# Mutating a minibinder against YwzG

The target is YwzG, a putative DNA-binding protein from Bacillota.

Target sequence: MSDPASQLKKGVLEILVLHLLGRRNLYGYQLISELDERSDGYFKLKEGTLYPVLYRLEDSGLVESYWEQDTGKRGVRRKYYRITAEGKAWLREMTGELALFYHSIYKIMGDESL

Starting minibinder sequence: STLFEELMELLHTFIARYGKKYGKQASKLVEEVRENEDDEAKLKEVARKFKAMMEKAAKDDPDVDVEDLIKAVEELLA

The two are predicted to dock like this:
Amino acid sequence: MSDPASQLKKGVLEILVLHLLGRRNLYGYQLISELDERSDGYFKLKEGTLYPVLYRLEDSGLVESYWEQDTGKRGVRRKYYRITAEGKAWLREMTGELALFYHSIYKIMGDESL
Amino acid sequence: STLFEELMELLHTFIARYGKKYGKQASKLVEEVRENEDDEAKLKEVARKFKAMMEKAAKDDPDVDVEDLIKAVEELLA
């Protein structure tokens, strides 16, 4: 059985990754670091979780990747990800759905148990 | 940059290139790096494992191009 927190996190990971990429282009390690830091450790992802999210987003046309021109140490180019126009449209729609989701939950639970 | 940071960046670059086929193996090495952030000897041991994994992948698959990554790891071990 999956960890309950892990199941809840999976429902929003694509939205969060697209949000970060909407602010600037990032490579995988930066995405892991940003999710961890900005959530104070709540979204501390492993690579085995992050990279499948990126693969799905790329396969769906919501992000695309490109190789760093050359500024990586030791002459190695990093793979950066950027959000596409389709990804921005999807992100706007899903951000609205996420807000509705939380509002609806609070209307049911907030006065009674939170 | 620390040995930890450089090794993490090289592992992430490999995963970005070949993670669909080699991601599970490489992710295990990332976990070893993360668990040993302050232990230089253990980090060098993981770097040697990473080099060996890349050499085997290149030998097994003519489409795997990792000479730049192997060279970078060798520089870390020097």

All structures and effects on binding described here were computed, and none has been tested by experiment.

## 1. A72Q/L76G

The starting binder served as the first template. Its A72 and L76, in helix 3, both rested against target R74. The A72Q/L76G mutant was predicted to bind far less avidly than the template, and it had no reliable placement on the target. Glycine removes a packing surface and tends to destabilize helices, while glutamine may have crowded the site, so either could be responsible.

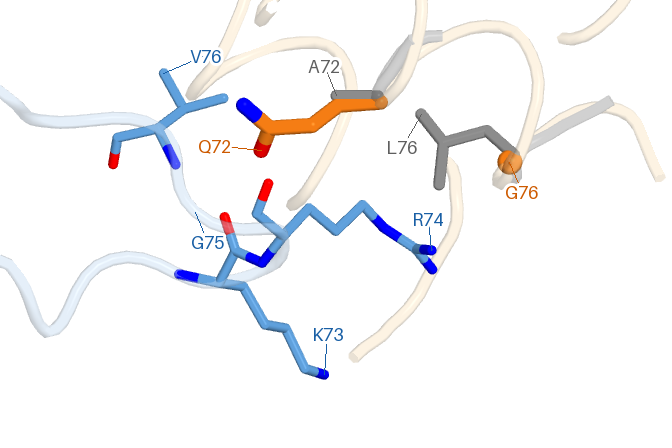
A72Q/L76G overlaid on the template's pose, with old side chains in gray, new ones in orange, and target K73, R74, G75 and V76 in blue. Here and below, any dashes link polar atoms that lie close in one sampled model; the text follows the consensus of the predictions, so the two can differ.

## 2. E6R/L69V

Binder E6 in helix 1 formed salt bridges with target K73 and R74, and L69 in helix 3 touched target V76. Predicted binding after E6R/L69V was weaker. The pose was uncertain, but arginine may have been repelled by this basic target loop, and the shorter valine may have packed less well.

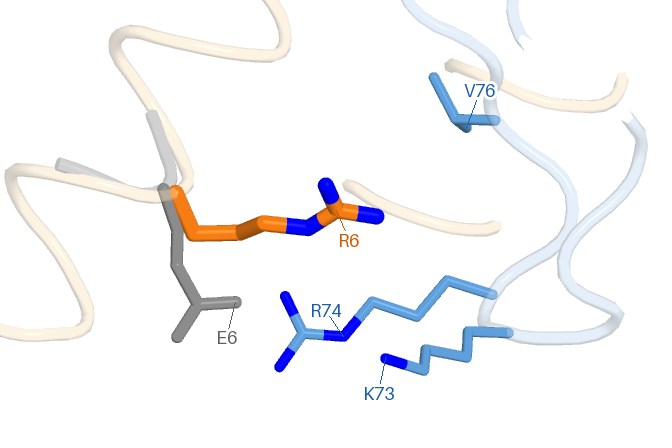
E6R beside target K73, R74 and V76.

## 3. E75K

In binder helix 3, E75 lay against target R74 and paired with its charge. E75K was predicted to disfavor complex formation. No dependable pose emerged, though turning an attraction into a repulsion was a plausible cause.

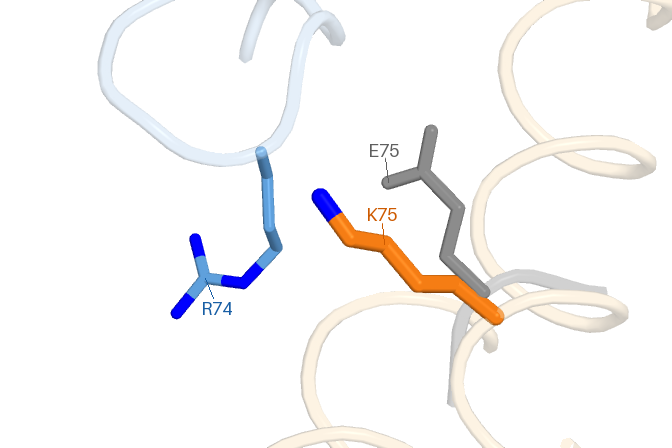
E75K beside target R74.

## 4. H12D

Binder H12, in helix 1, touched target Y29, E47 and Y51, hydrogen bonding to the backbone of the first and to the other two. With H12D in place, the target was predicted to be engaged far better, and this mutant became the template.

D12 nestled against target G28 and Y29 and kept the bonds to the Y29 backbone and Y51. These two packing partners begin a target helix, where exposed backbone amides often welcome a short, negative side chain. That fit may have outweighed the nearby like charge of target E47. Elsewhere, binder E9 and A16 gained packing with target Y27 and Y51, respectively, while a hydrogen bond to target K79 and a salt bridge to target D59 disappeared.

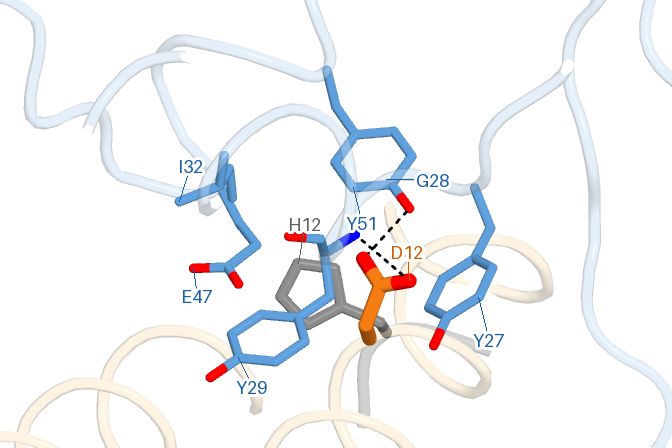
H12D among target G28, Y29, E47 and Y51.

## 5. D12E

Binder D12, now seated against target G28 and Y29, was lengthened by one methylene group. For the binder carrying D12E, computed association was strongly disfavored relative to the template. The binding mode was unresolved. Since the charge was unchanged, this site probably depended on side-chain length.

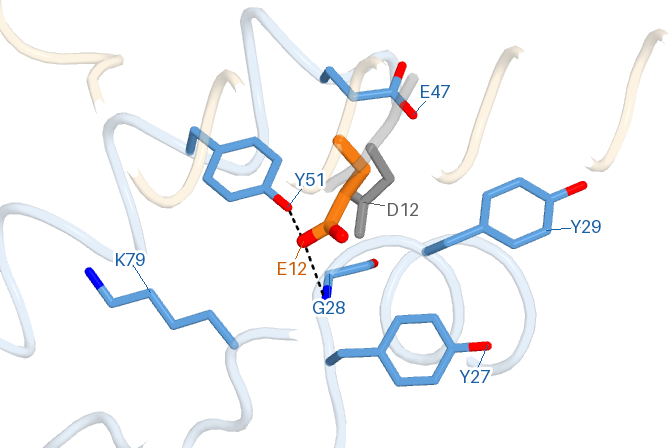
D12E among target G28, Y29, E47 and Y51.

## 6. L10S

Binder L10 in helix 1 leaned on target V76. The L10S form was predicted to perform far worse than the template. Serine made no lasting contact with the target, suggesting that V76 needed a larger, nonpolar partner here.

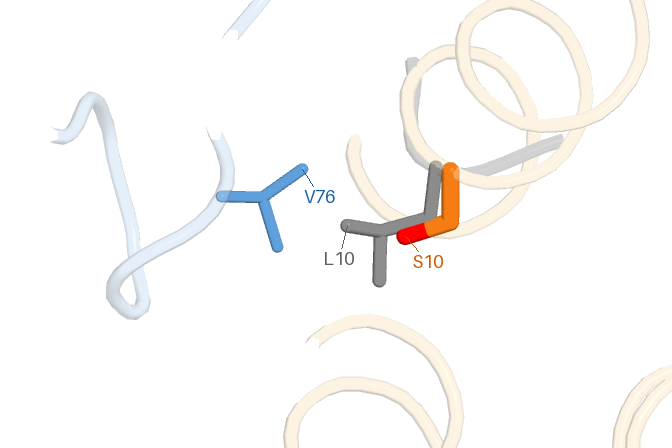
L10S beside target V76.

## 7. D12R

Arginine replaced binder D12, which hydrogen bonded to the target's Y29 backbone and Y51. The D12R mutant was expected to bind far less avidly than the template. It could not be placed with confidence. A long, positive side chain probably suited the start of the target helix poorly, even with acidic E47 nearby.

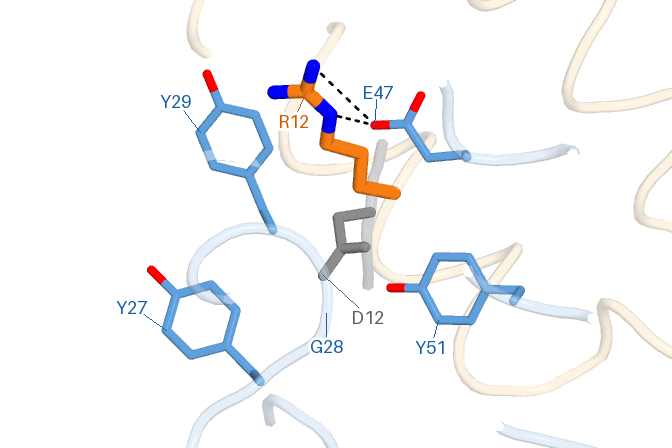
D12R among target G28, Y29, E47 and Y51.

## 8. S1Y

S1, in the binder's N-terminal loop, hydrogen bonded to target K73. Modeled binding after S1Y was weaker. Tyrosine lay against K73 without that bond, and the packing apparently did not compensate.

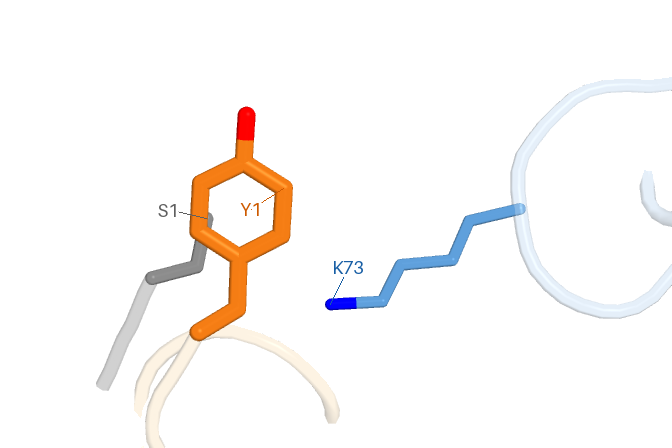
S1Y beside target K73.

## 9. T13D/E75K

Binder T13 in helix 1 touched target V76, and E75 in helix 3 formed a salt bridge with target R74. T13D/E75K was predicted to strongly disfavor complex formation, and it yielded no trustworthy pose. E75K had already been unfavorable on the earlier template, and a new charge beside nonpolar V76 may have added to the cost.

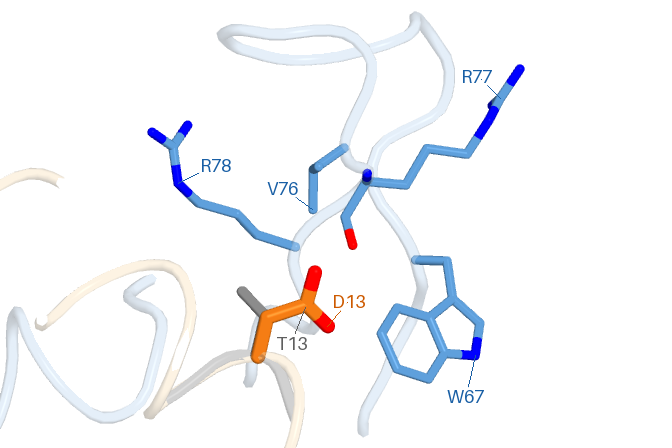
T13D overlaid on the template's pose near target W67, V76, R77 and R78.

## 10. M8I/D68F

Binder M8 in helix 1 contacted target Y29, while D68 in helix 3 contacted target V76. With M8I/D68F in place, predicted engagement of the target was far worse. The geometry was too uncertain to explain why. Branched isoleucine may have fitted less well than flexible methionine, or phenylalanine may have been too bulky.

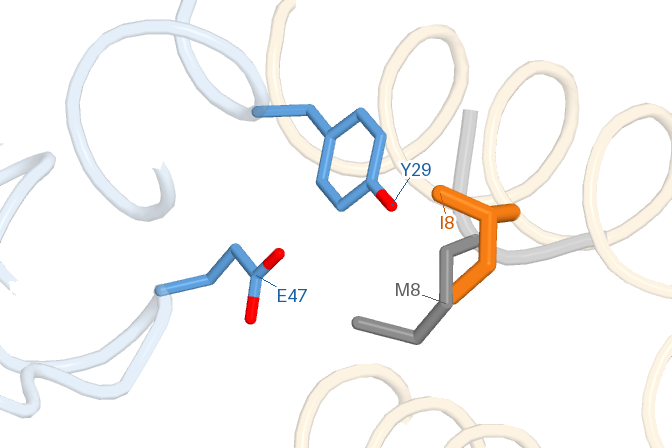
M8I near target Y29 and E47.

## 11. D12F

An aromatic ring replaced binder D12 at its site by target G28, Y29 and Y51. For the binder carrying D12F, modeled association was strongly disfavored relative to the template.

F12 touched target Y29, I32, E47 and Y51, and binder S27 gained a hydrogen bond to target E47, but the aspartate's hydrogen bonds were gone. Taken with histidine, glutamate and arginine, this suggested that a compact hydrogen-bond acceptor mattered more here than broad contact.

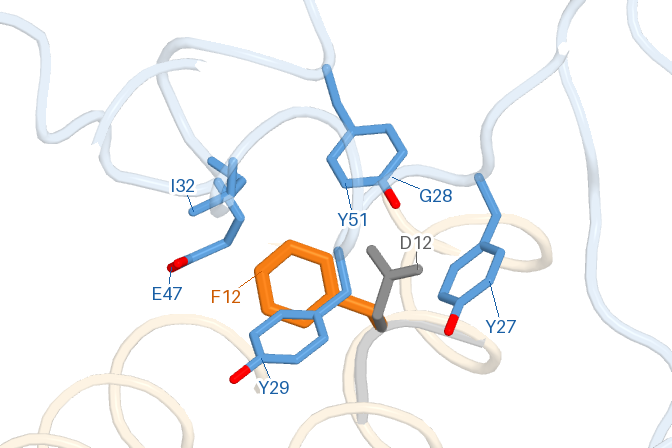
D12F among target Y29, I32, E47 and Y51.

## 12. I15Y

Binder I15 in helix 1 sat against target E47 and Y51. The I15Y form was predicted to perform better than the template and took its place. Tyrosine kept both contacts and added a hydrogen bond to the backbone of target G48. Its broad ring and polar tip may both have suited this partly aromatic, partly polar surface.

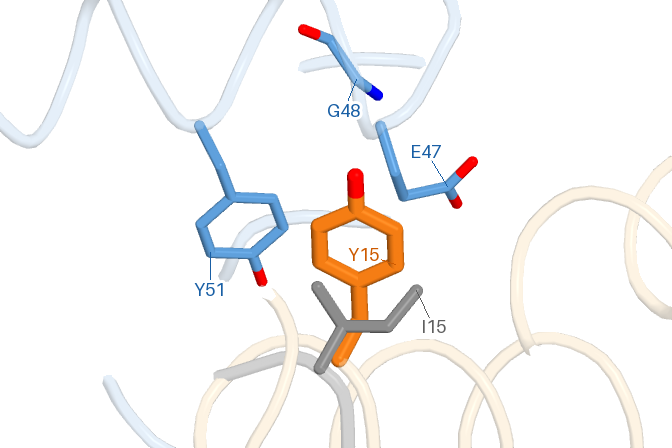
I15Y beside target E47, G48 and Y51.

## 13. A16D

Binder A16 in helix 1 was tucked against target Y51 and K79. The A16D mutant was expected to bind far less avidly than the template. Aspartate retained those neighbors and hydrogen bonded to target Y81, so the contacts did not explain the loss. One possibility was the cost of stripping water from a charged group.

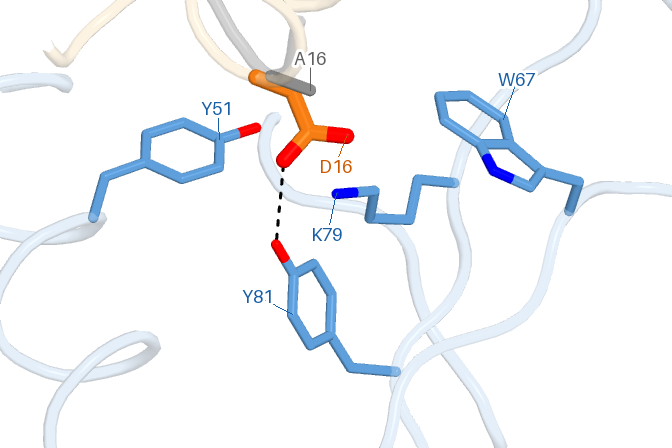
A16D among target Y51, W67, K79 and Y81.

## 14. V30A/K44R

Binder V30 in helix 1 touched target E47, whereas K44 in helix 2 had no persistent target contact. Predicted binding after V30A/K44R was stronger, and both mutations entered the template.

A30 only grazed E47, and R44 remained without a steady partner. Removing nonpolar bulk beside a charge may have helped, as may alanine's preference for helices, but neither mutation was tested alone.

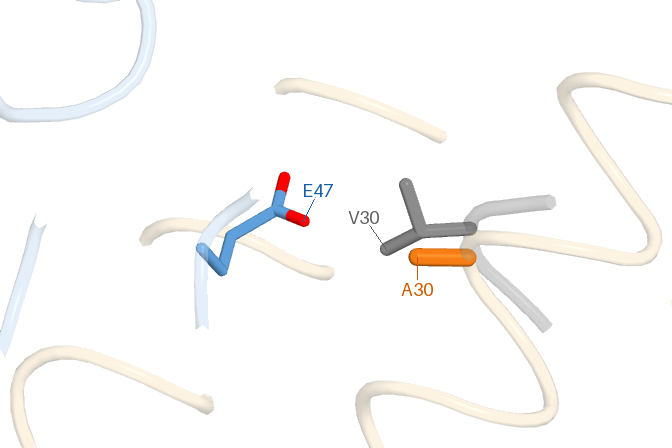
V30A beside target E47.

## 15. M8E/Y15F

In binder helix 1, M8 rested on target Y29, and Y15 on target E47 and Y51. The bond to target G48 was no longer seen in this template. M8E/Y15F was computed to strongly disfavor complex formation.

Both new residues kept those packing partners, but E8 brought a negative charge close to target E47. Repulsion was a plausible cause, although loss of the tyrosine hydroxyl could also have contributed.

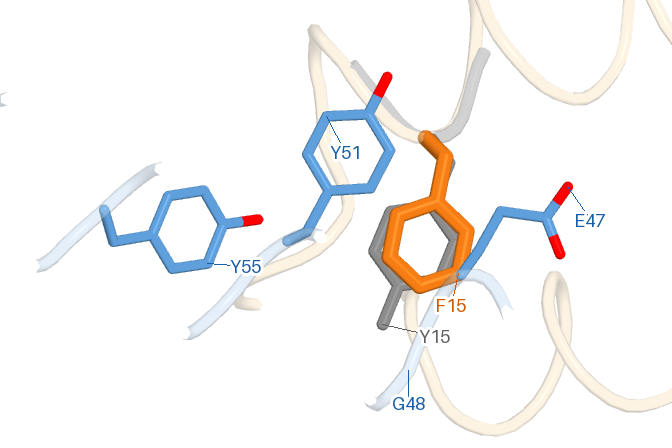
Y15F near target E47, G48, Y51 and Y55.

## 16. A16D

Binder A16 still touched target Y51 and K79 when aspartate was tried on the newer template. With A16D in place, the target was predicted to be engaged less well.

D16 formed a salt bridge with target K79 and a hydrogen bond to Y81. However, binder D12 lost contact with target G28, and binder T13 with target V76. Accommodating aspartate may have shifted the helix at its neighbors' expense.

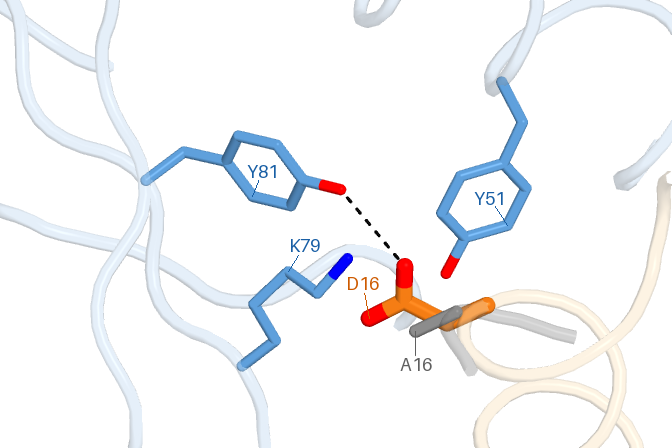
A16D beside target Y51, K79 and Y81.

## 17. E6D

Binder E6 in helix 1 paired with the charges of target K73 and R74. For the binder carrying E6D, predicted association was about on par with the template, which was retained. Aspartate preserved both salt bridges, suggesting that charge mattered more than length here.

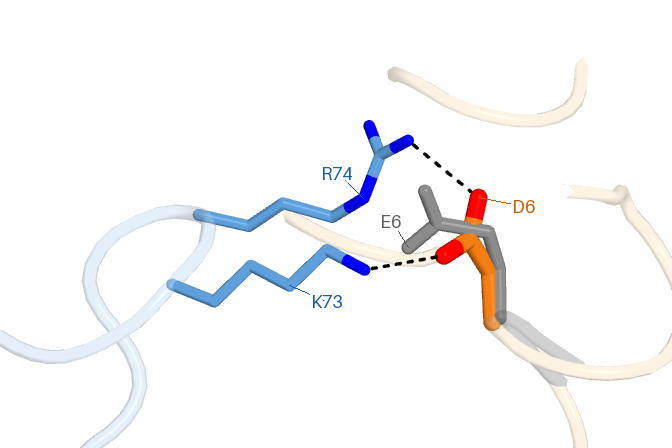
E6D beside target K73 and R74.

## 18. E9F/T13V

In binder helix 1, E9 touched target Y27 and Y29, hydrogen bonded to Y27 and formed a salt bridge with R78. Binder T13 touched target V76. The E9F/T13V form was predicted to perform worse than the template.

F9 instead lay against target K73, V76 and R78, and V13 against R78. The new packing probably failed to replace the polar interactions, though the two mutations' effects could not be separated.

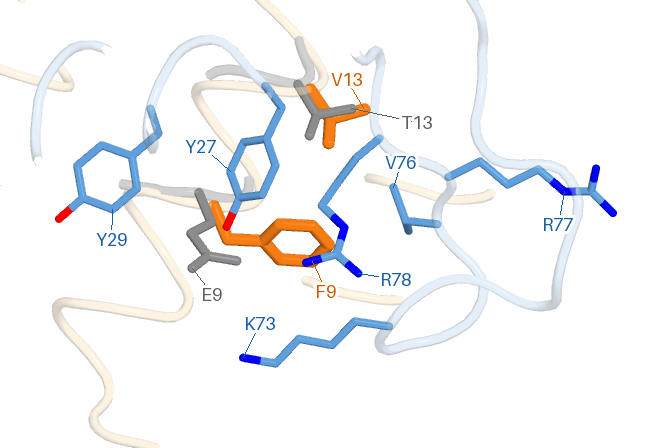
E9F/T13V among target Y27, Y29, K73, V76 and R78.

## 19. T13S/L76Y

Binder T13 in helix 1 contacted target V76, and binder L76 in helix 3 contacted target R74. The T13S/L76Y mutant was expected to bind about as well as the template and was not carried forward.

Both new side chains only brushed the target, and binder S1 lost its bond to target K73. A new hydrogen bond from the backbone of binder E75 to target R74 may have offset these losses.

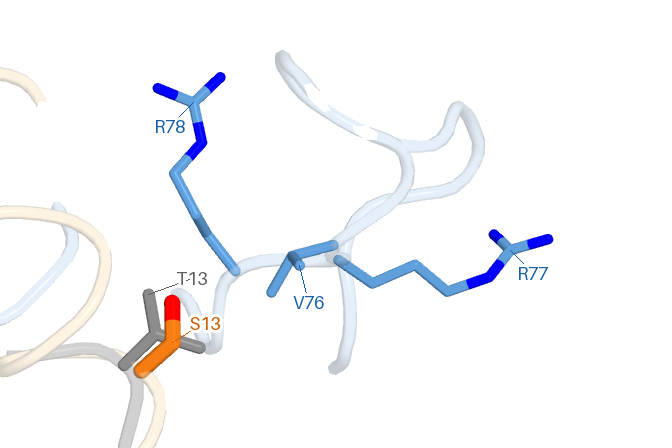
T13S near target V76, R77 and R78.

## What the target wants from a binder

The best design carried H12D/I15Y/V30A/K44R. It was predicted to bind far better than the starting binder, with a confidently modeled interface.

Final sequence: STLFEELMELLDTFYARYGKKYGKQASKLAEEVRENEDDEAKLREVARKFKAMMEKAAKDDPDVDVEDLIKAVEELLA

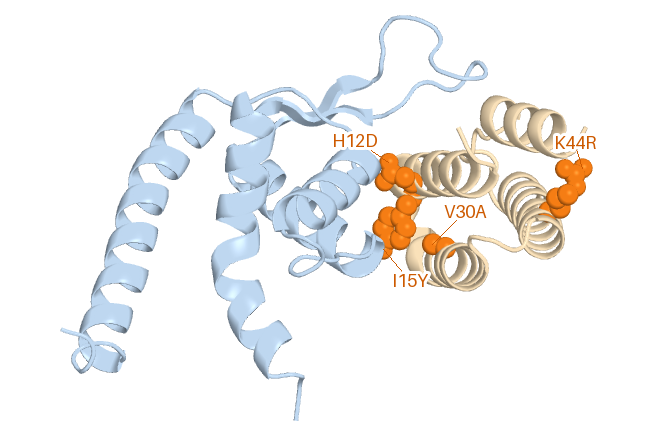
The final complex, with the target in pale blue, the binder in pale orange, and the H12D/I15Y/V30A/K44R side chains as orange spheres.

Above all, the predictions favor aspartate at binder position 12, against target G28 and Y29, over histidine, glutamate, arginine or phenylalanine. Around it, they favor tyrosine at 15 against target E47 and Y51, and small, neutral alanine over aspartate at 16. Support for methionine at 8, alanine at 30 and arginine at 44 comes only from paired mutations.

Along the target's basic loop from K73 to R78, the predictions favor acidic binder residues at 6, 9 and 75, with either acid serving at 6. They also favor serine over tyrosine at 1, and leucine at 10 to cover target V76. Binder positions 13 and 76 tolerated serine and tyrosine together, whereas pairs containing T13D or L76G fared poorly.

The modeled results argue against facing that loop with positive charge, removing the nonpolar side chain at 10, or lengthening the one at 12. They also caution against judging a mutation by its new contacts alone, since A16D gained polar bonds and still weakened predicted binding.